# Side-chain swaps in a minibinder against a bacterial cyclase family protein

The target is a bacterial cyclase family protein.

Target sequence: MKIIDLSQELYDQMPVYPGDPEVIIKEIHTLDKEGWNLRSMAFTTHIGTHVNVPYHMVKGGKKLDKFALDNFFGKAELYKEGMKFYRNKGVIFSSCNIDKKIANDLIKFPPKFIGLSEKFEFDITLEKLLLEKGIISFENLTNADILPSEFTYYGVPLNIKESDGSPVRAFAIV

Starting binder, the first template: MRVRVFYNGHELPVQVGAKYLRRYIRFLLKDPELEALIKRYADDPERLLIEVAESLDRRGLELPAAAKITIVLVES

A model of the two together, with the target as the first chain:
């Protein structure tokens, strides 16, 4: 069994979207003082490697905690120009942005989920269209360029009530 | 010539740093010359970082501290 970790590290003052609050991660207890190490964390639901659900951009869109857990993992393929999409498989984009043509194909033939490498970013208009169709998306995947053509993907969110998304620990079993 | 990019003092991969720089320019800085560079070098993040740094230097400007991004040009 070979595992590829697709997750960015989360760390104090890591990059955030301009205008968003800073990520704050502080050591607040130590073994010497309290008898255990403990950190506090303050961050938004869309930092680092994370999942987007329809509520993020769609009025009345489905919220994170309404998705059954099996929506966040499964068989997946690495995107290749001209490939066919299947409802029961995810698709990971490691070498290109999702442009209008690709987004239209995804809407016509929705995969189980999509993922986008940290090297790229969603066009805001196209991201909204995909979420309106109910296609959940994973963002800021690292190491996506070393994925094989087929693999099993995992990107399980924190169980955050009524959320628009969550950081995930994303990885592939190849 | 080579380039390194930092966010709050943490070095980022060039492609990731360029992504955050493009976001800052598009949404907060609104500098027409830098916006043109973003379009021109959409597929070349390393070159984009170099050209942004050179554009700012030529005009006697710096990225605002609020961008939290530092671009360092390295002689190769």
């Amino acid at each position: 069994m070979k595992i590829i970790d697709l997750s960015q590290e989360l760390y104090d003052q890591m990059p955030v979207y301009p205008g968003d609050p800073e990520v704050i991660i502080k050591e607040i207890h130590t073994l010497d003082k309290e008898g255990w190490n403990l950190r506090s964390m303050a961050f938004t639901t869309h930092i680092g490697t994370h999942v987007n659900v329809p509520y993020h951009m769609v009025k009345g869109g489905k919220k994170l905690d309404k998705f059954a857990l099996d929506n966040f993992f499964g068989k997946a393929e690495l995107y290749k120009e001209g490939m066919k999409f299947y409802r029961n498989k995810g698709v990971i984009f490691s070498s290109c942005n999702i442009d209008k043509k690709i987004a239209n194909d995804l809407i016509k033939f929705p995969p189980k989920f999509i993922g986008l490498s940290e090297k790229f970013e969603f066009d805001i208009t196209l991201e909204k269209l995909l979420l309106e169709k109910g296609i959940i998306s994973f963002e800021n995947l690292t190491n996506a360029d070393i994925l094989p053509s087929e693999f099993t993907y995992y990107g399980v969110p924190l169980n955050i009530k009524e959320s628009d998304g969550s950081p995930v620990r994303a990885f592939a079993i190849v | 010539m080579r380039v390194r990019v930092f966010y709050n003092g943490h070095e980022l991969p060039v492609q990731v740093g360029a992504k955050y720089l493009r976001r800052y320019i598009r949404f907060l800085l609104k500098d027409p010359e830098l916006e043109a560079l973003i379009k021109r070098y959409a597929d070349d993040p390393e070159r984009l970082l170099i050209e942004v740094a050179e554009s700012l230097d030529r005009r006697g400007l710096e990225l605002p501290a609020a961008a939290k991004i530092t671009i360092v040009l390295v002689e190769s």

Every structure described here, and every gain, loss or lack of change, is computed rather than measured.

## K19N/R26Y

The K19N/R26Y design ranks lower than the template. In the template, binder K19 hydrogen-bonds to target N140 and the backbone of E118 and F120, while binder R26 forms a salt bridge with target E121. The variant cannot be placed reliably on the target. Removing positive charge beside this acidic loop is a plausible cause, though neither swap is isolated.

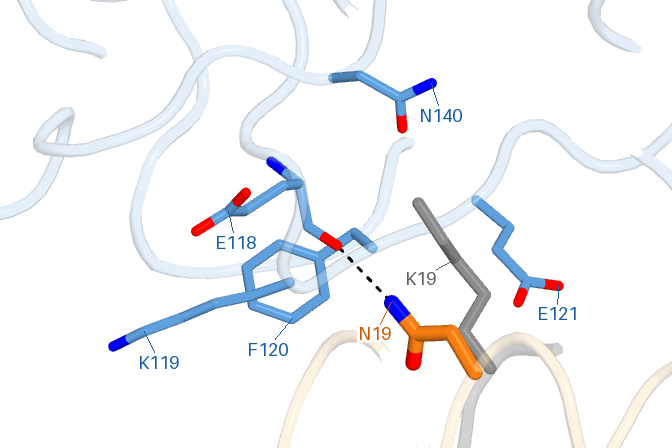
Binder K19N near target E118, F120, E121 and N140, with the old side chain gray, the new one orange and target residues blue. In every panel, a dashed line is a polar contact in that particular model; the text counts only contacts that most of the models share.

## Y20F/K68R

With Y20F/K68R, predicted binding is essentially unchanged, and the template stays. Binder F20 rests against target P15 and V16 as the tyrosine does, suggesting that the hydroxyl is dispensable. Binder R68 preserves the salt bridge to target E22 and adds packing against it.

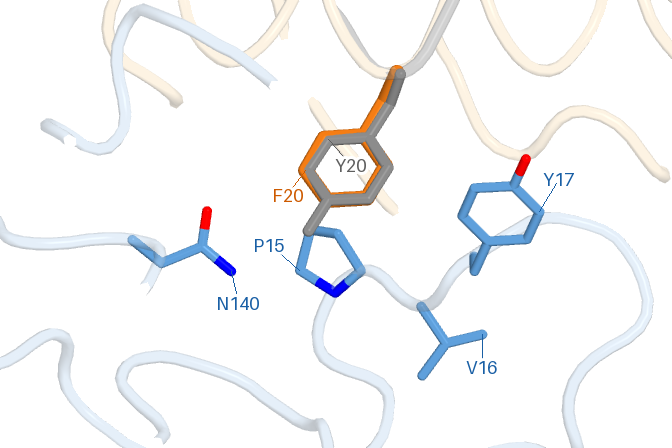
Binder Y20F beside target P15, V16, Y17 and N140.

## F27T

F27T is predicted to be helpful, and this design becomes the template. The binder's helix exchanges a large aromatic side chain for a small polar one, yet either touches target Y17. The contacts do not explain the gain.

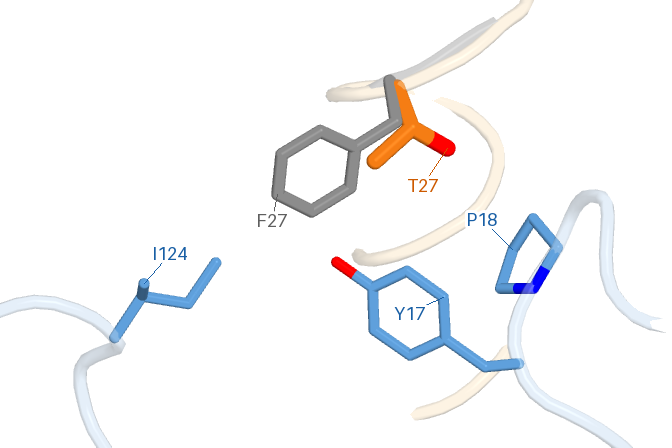
Binder F27T with target Y17, P18 and I124.

## V16Q/T27F

V16Q/T27F reduces predicted binding. In the template, binder V16 lies against target E118 and binder T27 against target Y17, but the variant's placement is uncertain. Restoring phenylalanine undoes the previous gain and probably contributes to the loss; the longer, polar glutamine may add to it.

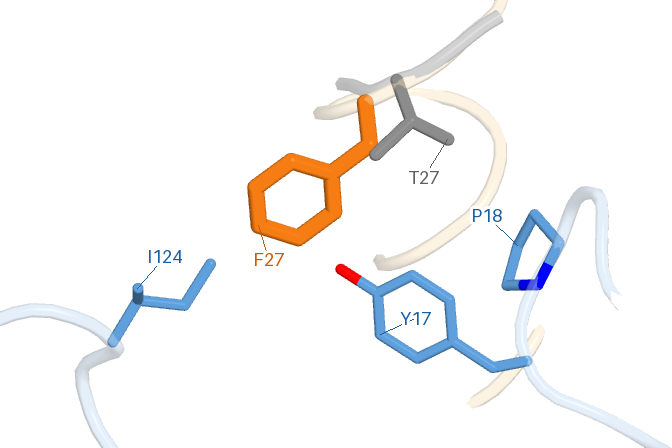
Binder T27F with target Y17, P18 and I124.

## H10Y/Q15E

The pair H10Y/Q15E is predicted to be harmless, though it is not carried forward. Binder loop position 10 still meets target Y11, and helix position 15 still meets target K119. The new glutamate could in principle pair with that lysine, but no salt bridge appears.

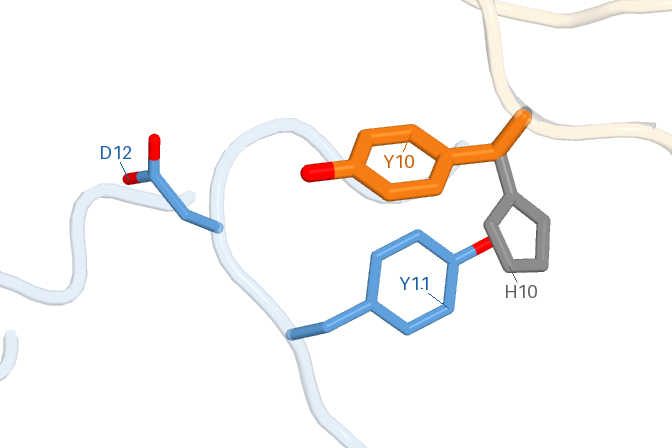
Binder H10Y next to target Y11 and D12.

## R23M/L28Q

R23M/L28Q greatly improves predicted binding, and both swaps enter the template. Binder R23 lies against target Y17 and P18 and forms salt bridges with E121 and E139. Methionine gives up those bridges but packs against Y17, P18 and E121, while binder Q28 keeps leucine's contact with target P18.

Nearby, binder K19 gains packing against target F120, and binder R22 gains a hydrogen bond to the backbone of target K119. A flexible, nonpolar side chain at 23 may let the helix settle more closely, although this design alone cannot separate the swaps.

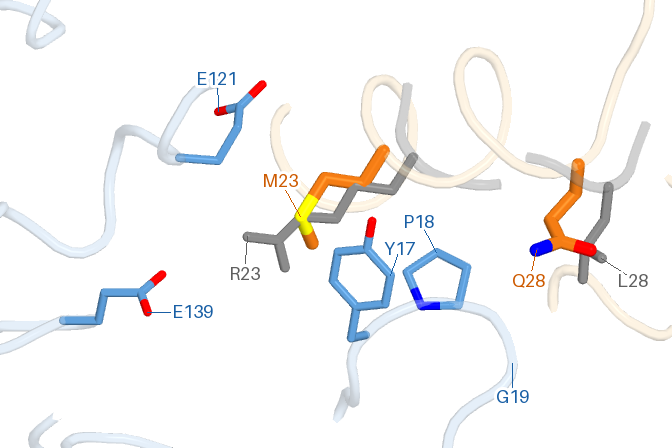
Binder R23M/L28Q among target Y17, P18, E121 and E139.

## H10F/R22I

The H10F/R22I design ranks far lower than the template. Binder F10 retains contact with target Y11, but isoleucine cannot reproduce binder R22's hydrogen bond to target K119 or its salt bridge with E121. Binder R26 also loses its bridge to E121. These losses point toward position 22 as the likelier cause.

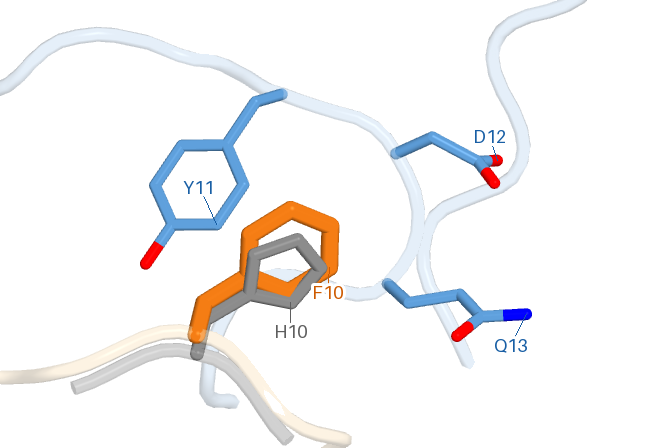
Binder H10F beside target Y11, D12 and Q13.

## K19Y

On its own, K19Y is expected to hurt greatly. The tyrosine packs against target F120 and E121 and hydrogen-bonds to E139, and binder Q15 gains contacts with target E118. However, lysine's hydrogen bonds to target N140 and the backbone of E118 and F120 disappear. The site seems to suit an ammonium group that donates in several directions.

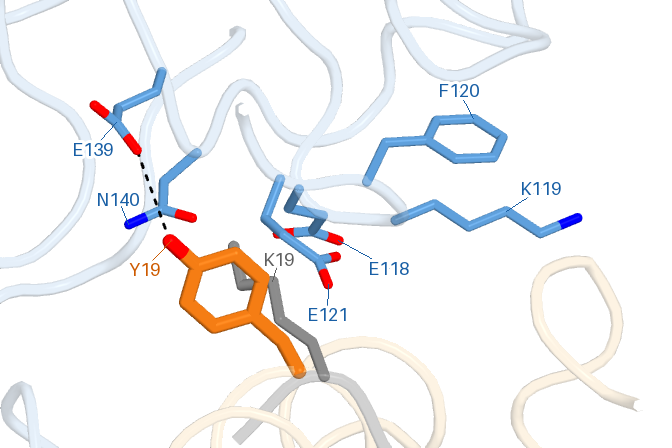
Binder K19Y with target E118, F120, E121, E139 and N140.

## R22A

Predicted binding falls sharply with R22A. Alanine makes no lasting contact, whereas arginine reaches from the helix to the backbone of target K119 and the carboxylate of E121. This isolated swap supports the inference that losing arginine drives the H10F/R22I result.

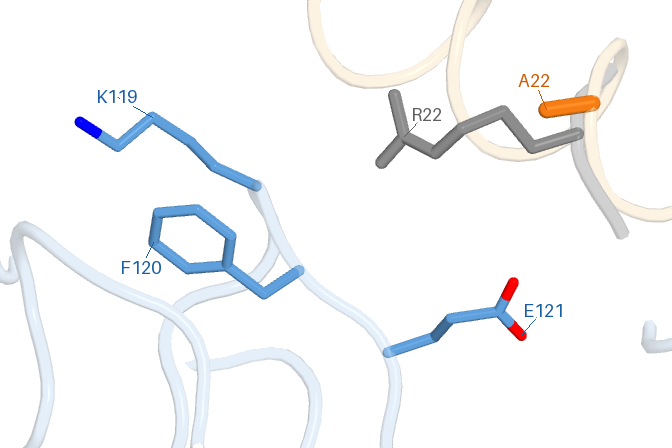
Binder R22A opposite target K119, F120 and E121.

## K19G/Q28D

K19G/Q28D is predicted to be very harmful, and no dependable bound arrangement emerges. Glycine removes binder K19's hydrogen-bonding side chain and tends to destabilize helices. Aspartate introduces a charge where binder Q28 touches target P18. Either could contribute, but K19Y already suggests that losing the lysine is costly.

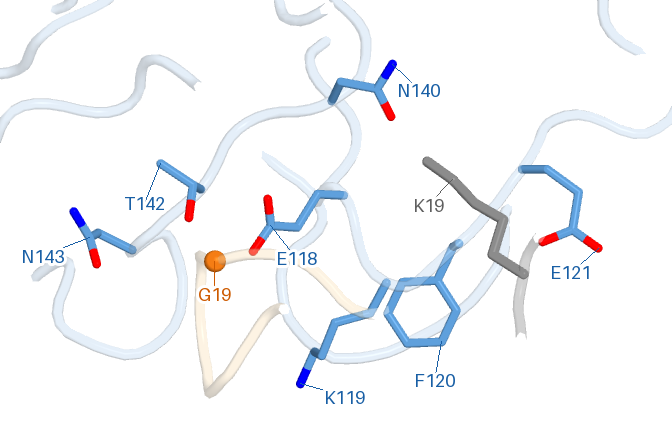
Binder K19G, overlaid on the template's pose, near target E118, F120, E121 and N140.

## Q15A/D43K

The Q15A/D43K design ranks higher and becomes the template. Binder A15 touches target K119 as glutamine does, and binder loop position 43 has no persistent target contact before or after. Alanine's preference for helices or a more positive charge near an acidic surface might help, but the contacts leave the gain unexplained.

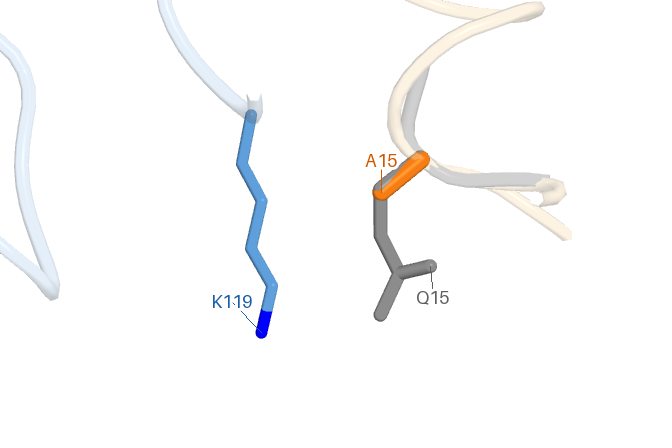
Binder Q15A beside target K119.

## M23R

M23R strongly reduces predicted binding. Arginine recovers its salt bridges with target E121 and E139, but binder K19 loses packing against target E118 and F120, and binder R22 loses its bond to the backbone of target K119. This reversal isolates position 23 and suggests that added salt bridges can cost more than they return when neighboring contacts suffer.

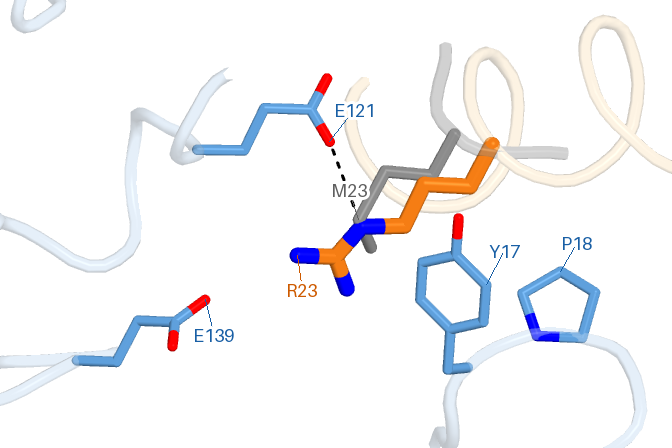
Binder M23R among target Y17, P18, E121 and E139.

## L12G/K19T

Together, L12G/K19T are expected to hurt. Glycine abandons binder L12's contact with target P15. Binder T19 hydrogen-bonds to the backbone of target E118 and K119 but lacks lysine's packing and its bonds to F120 and N140. Binder Y20 picks up a hydrogen bond to N140, apparently too little to compensate.

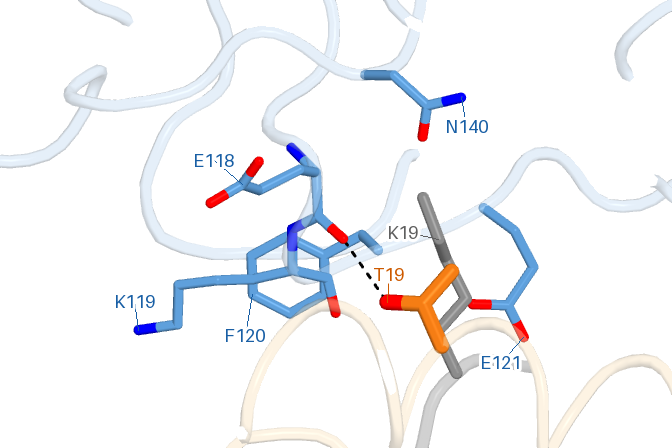
Binder K19T with target E118, K119, F120 and N140.

## Y7Q/Y20E

With Y7Q/Y20E, the design ranks far lower. Both new side chains still touch target P15, but binder strand position 7 loses target M14, and helix position 20 loses target V16. Binder K19 also loses its backbone bond to target F120. Aromatic rings probably cover this nonpolar stretch better than polar side chains, though each swap's share is unknown.

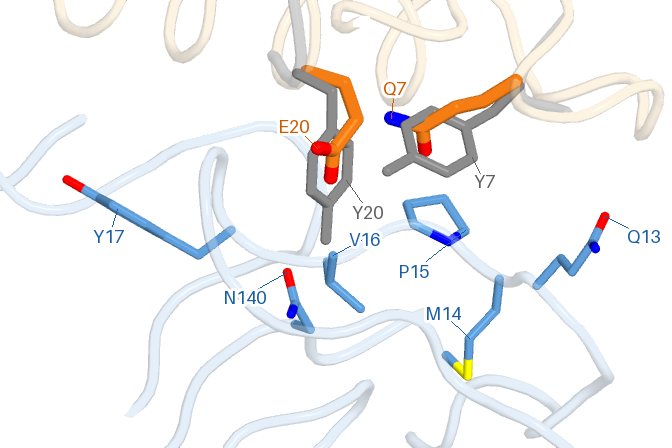
Binder Y7Q/Y20E along target M14, P15 and V16.

## H10R/M23Q

Predicted binding is reduced by H10R/M23Q. Binder R10 keeps target Y11 and adds a salt bridge with E9, while binder Q23 keeps methionine's partners and adds a hydrogen bond to target E121. Yet binder K19 stops packing against target E118, and binder R22 loses its backbone bond to target K119. The resemblance to M23R suggests that a polar tip at 23 unsettles its neighbors.

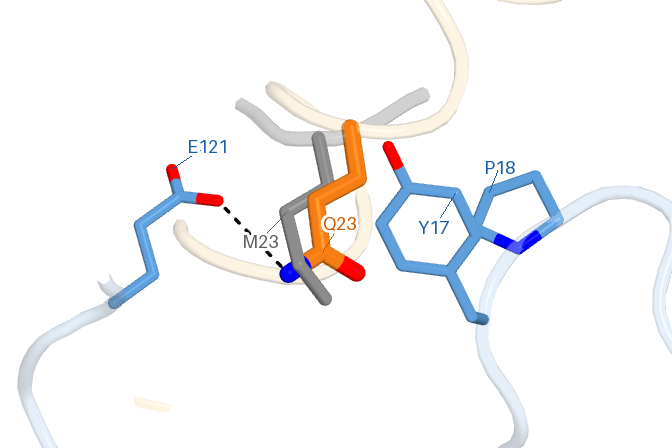
Binder M23Q next to target Y17, P18 and E121.

## L12F/V16R

L12F/V16R is predicted to be severely harmful. Binder F12 still meets target P15, and binder R16 replaces valine's packing against target E118 with a salt bridge. Elsewhere, binder Y7, N8 and H10 lose their packing against target M14, Q13 and Y11, respectively. The added bulk may push that edge of the binder away.

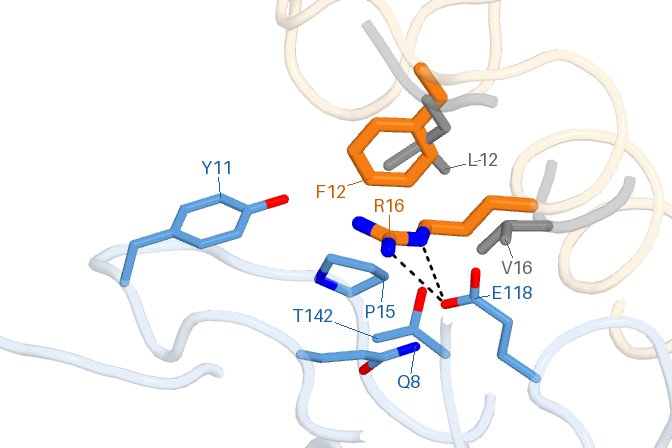
Binder L12F/V16R near target Y11, P15 and E118.

## N8D/K19F

The N8D/K19F design ranks much lower. Binder D8 only grazes target Q13, losing asparagine's hydrogen bond to its backbone. Binder F19 lies against target F120 and E121 without any of lysine's hydrogen bonds. Other contacts shift, with binder K43 reaching target C96 and F120. Both swaps remove side-chain donors, which probably outweighs the new packing.

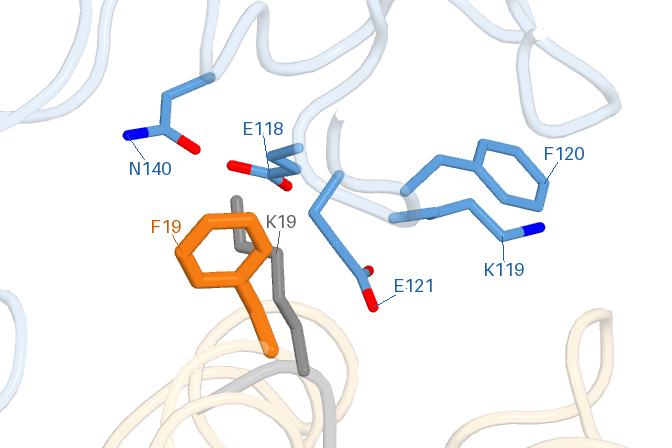
Binder K19F with target E118, F120, E121 and N140.

## R22N

R22N is expected to hurt, so the template stays. Asparagine is polar but short and neutral, and it keeps neither of arginine's links to target K119 and E121. Binder K19 also loses packing against target E118. As with alanine and isoleucine, reach and positive charge appear to be missing.

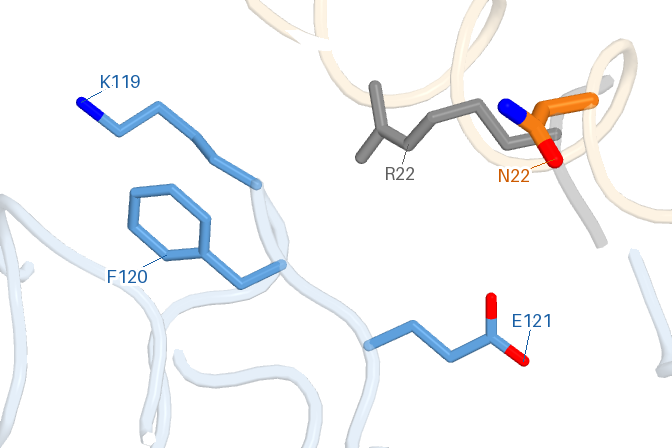
Binder R22N opposite target K119, F120 and E121.

## F27T/R23M/L28Q/Q15A/D43K

The best design carries these five swaps, ranks far higher than the start and has a confidently predicted interface.

Final sequence: MRVRVFYNGHELPVAVGAKYLRMYIRTQLKDPELEALIKRYAKDPERLLIEVAESLDRRGLELPAAAKITIVLVES

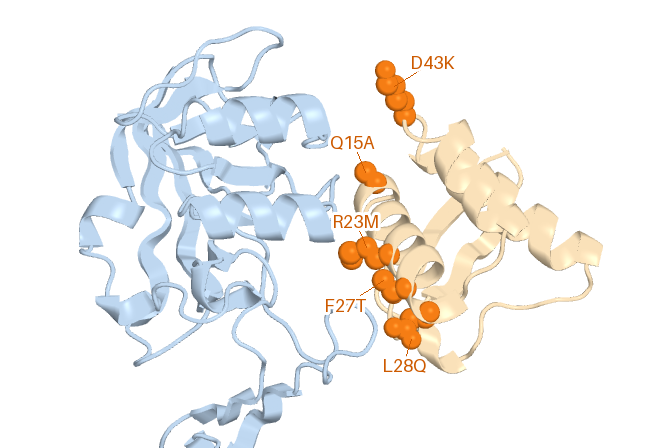
The final complex, with the target pale blue, the binder pale orange and side chains that differ from the start shown as orange spheres.

Against the target's acidic E118 to E121 loop, the predictions favor long, positive hydrogen-bond donors: lysine at binder position 19 and arginine at 22. Beside them they favor methionine at 23, covering target Y17 and P18. Single swaps support each of these choices. Binder R26 and K68 supply further salt bridges, to target E121 and E22.

Paired swaps give less certain guidance. Along target Y11 to V16, the predictions favor aromatic rings at binder positions 7 and 20, asparagine at 8 and leucine at 12, while position 10 accepts histidine or tyrosine. Compact side chains suit binder positions 15, 16 and 27.

The changes to avoid are replacing binder K19 or R22, placing a polar tip at 23, and adding bulk at 12 and 16 together. In these predictions, an extra salt bridge does not make up for disturbing the surrounding packing and backbone hydrogen bonds.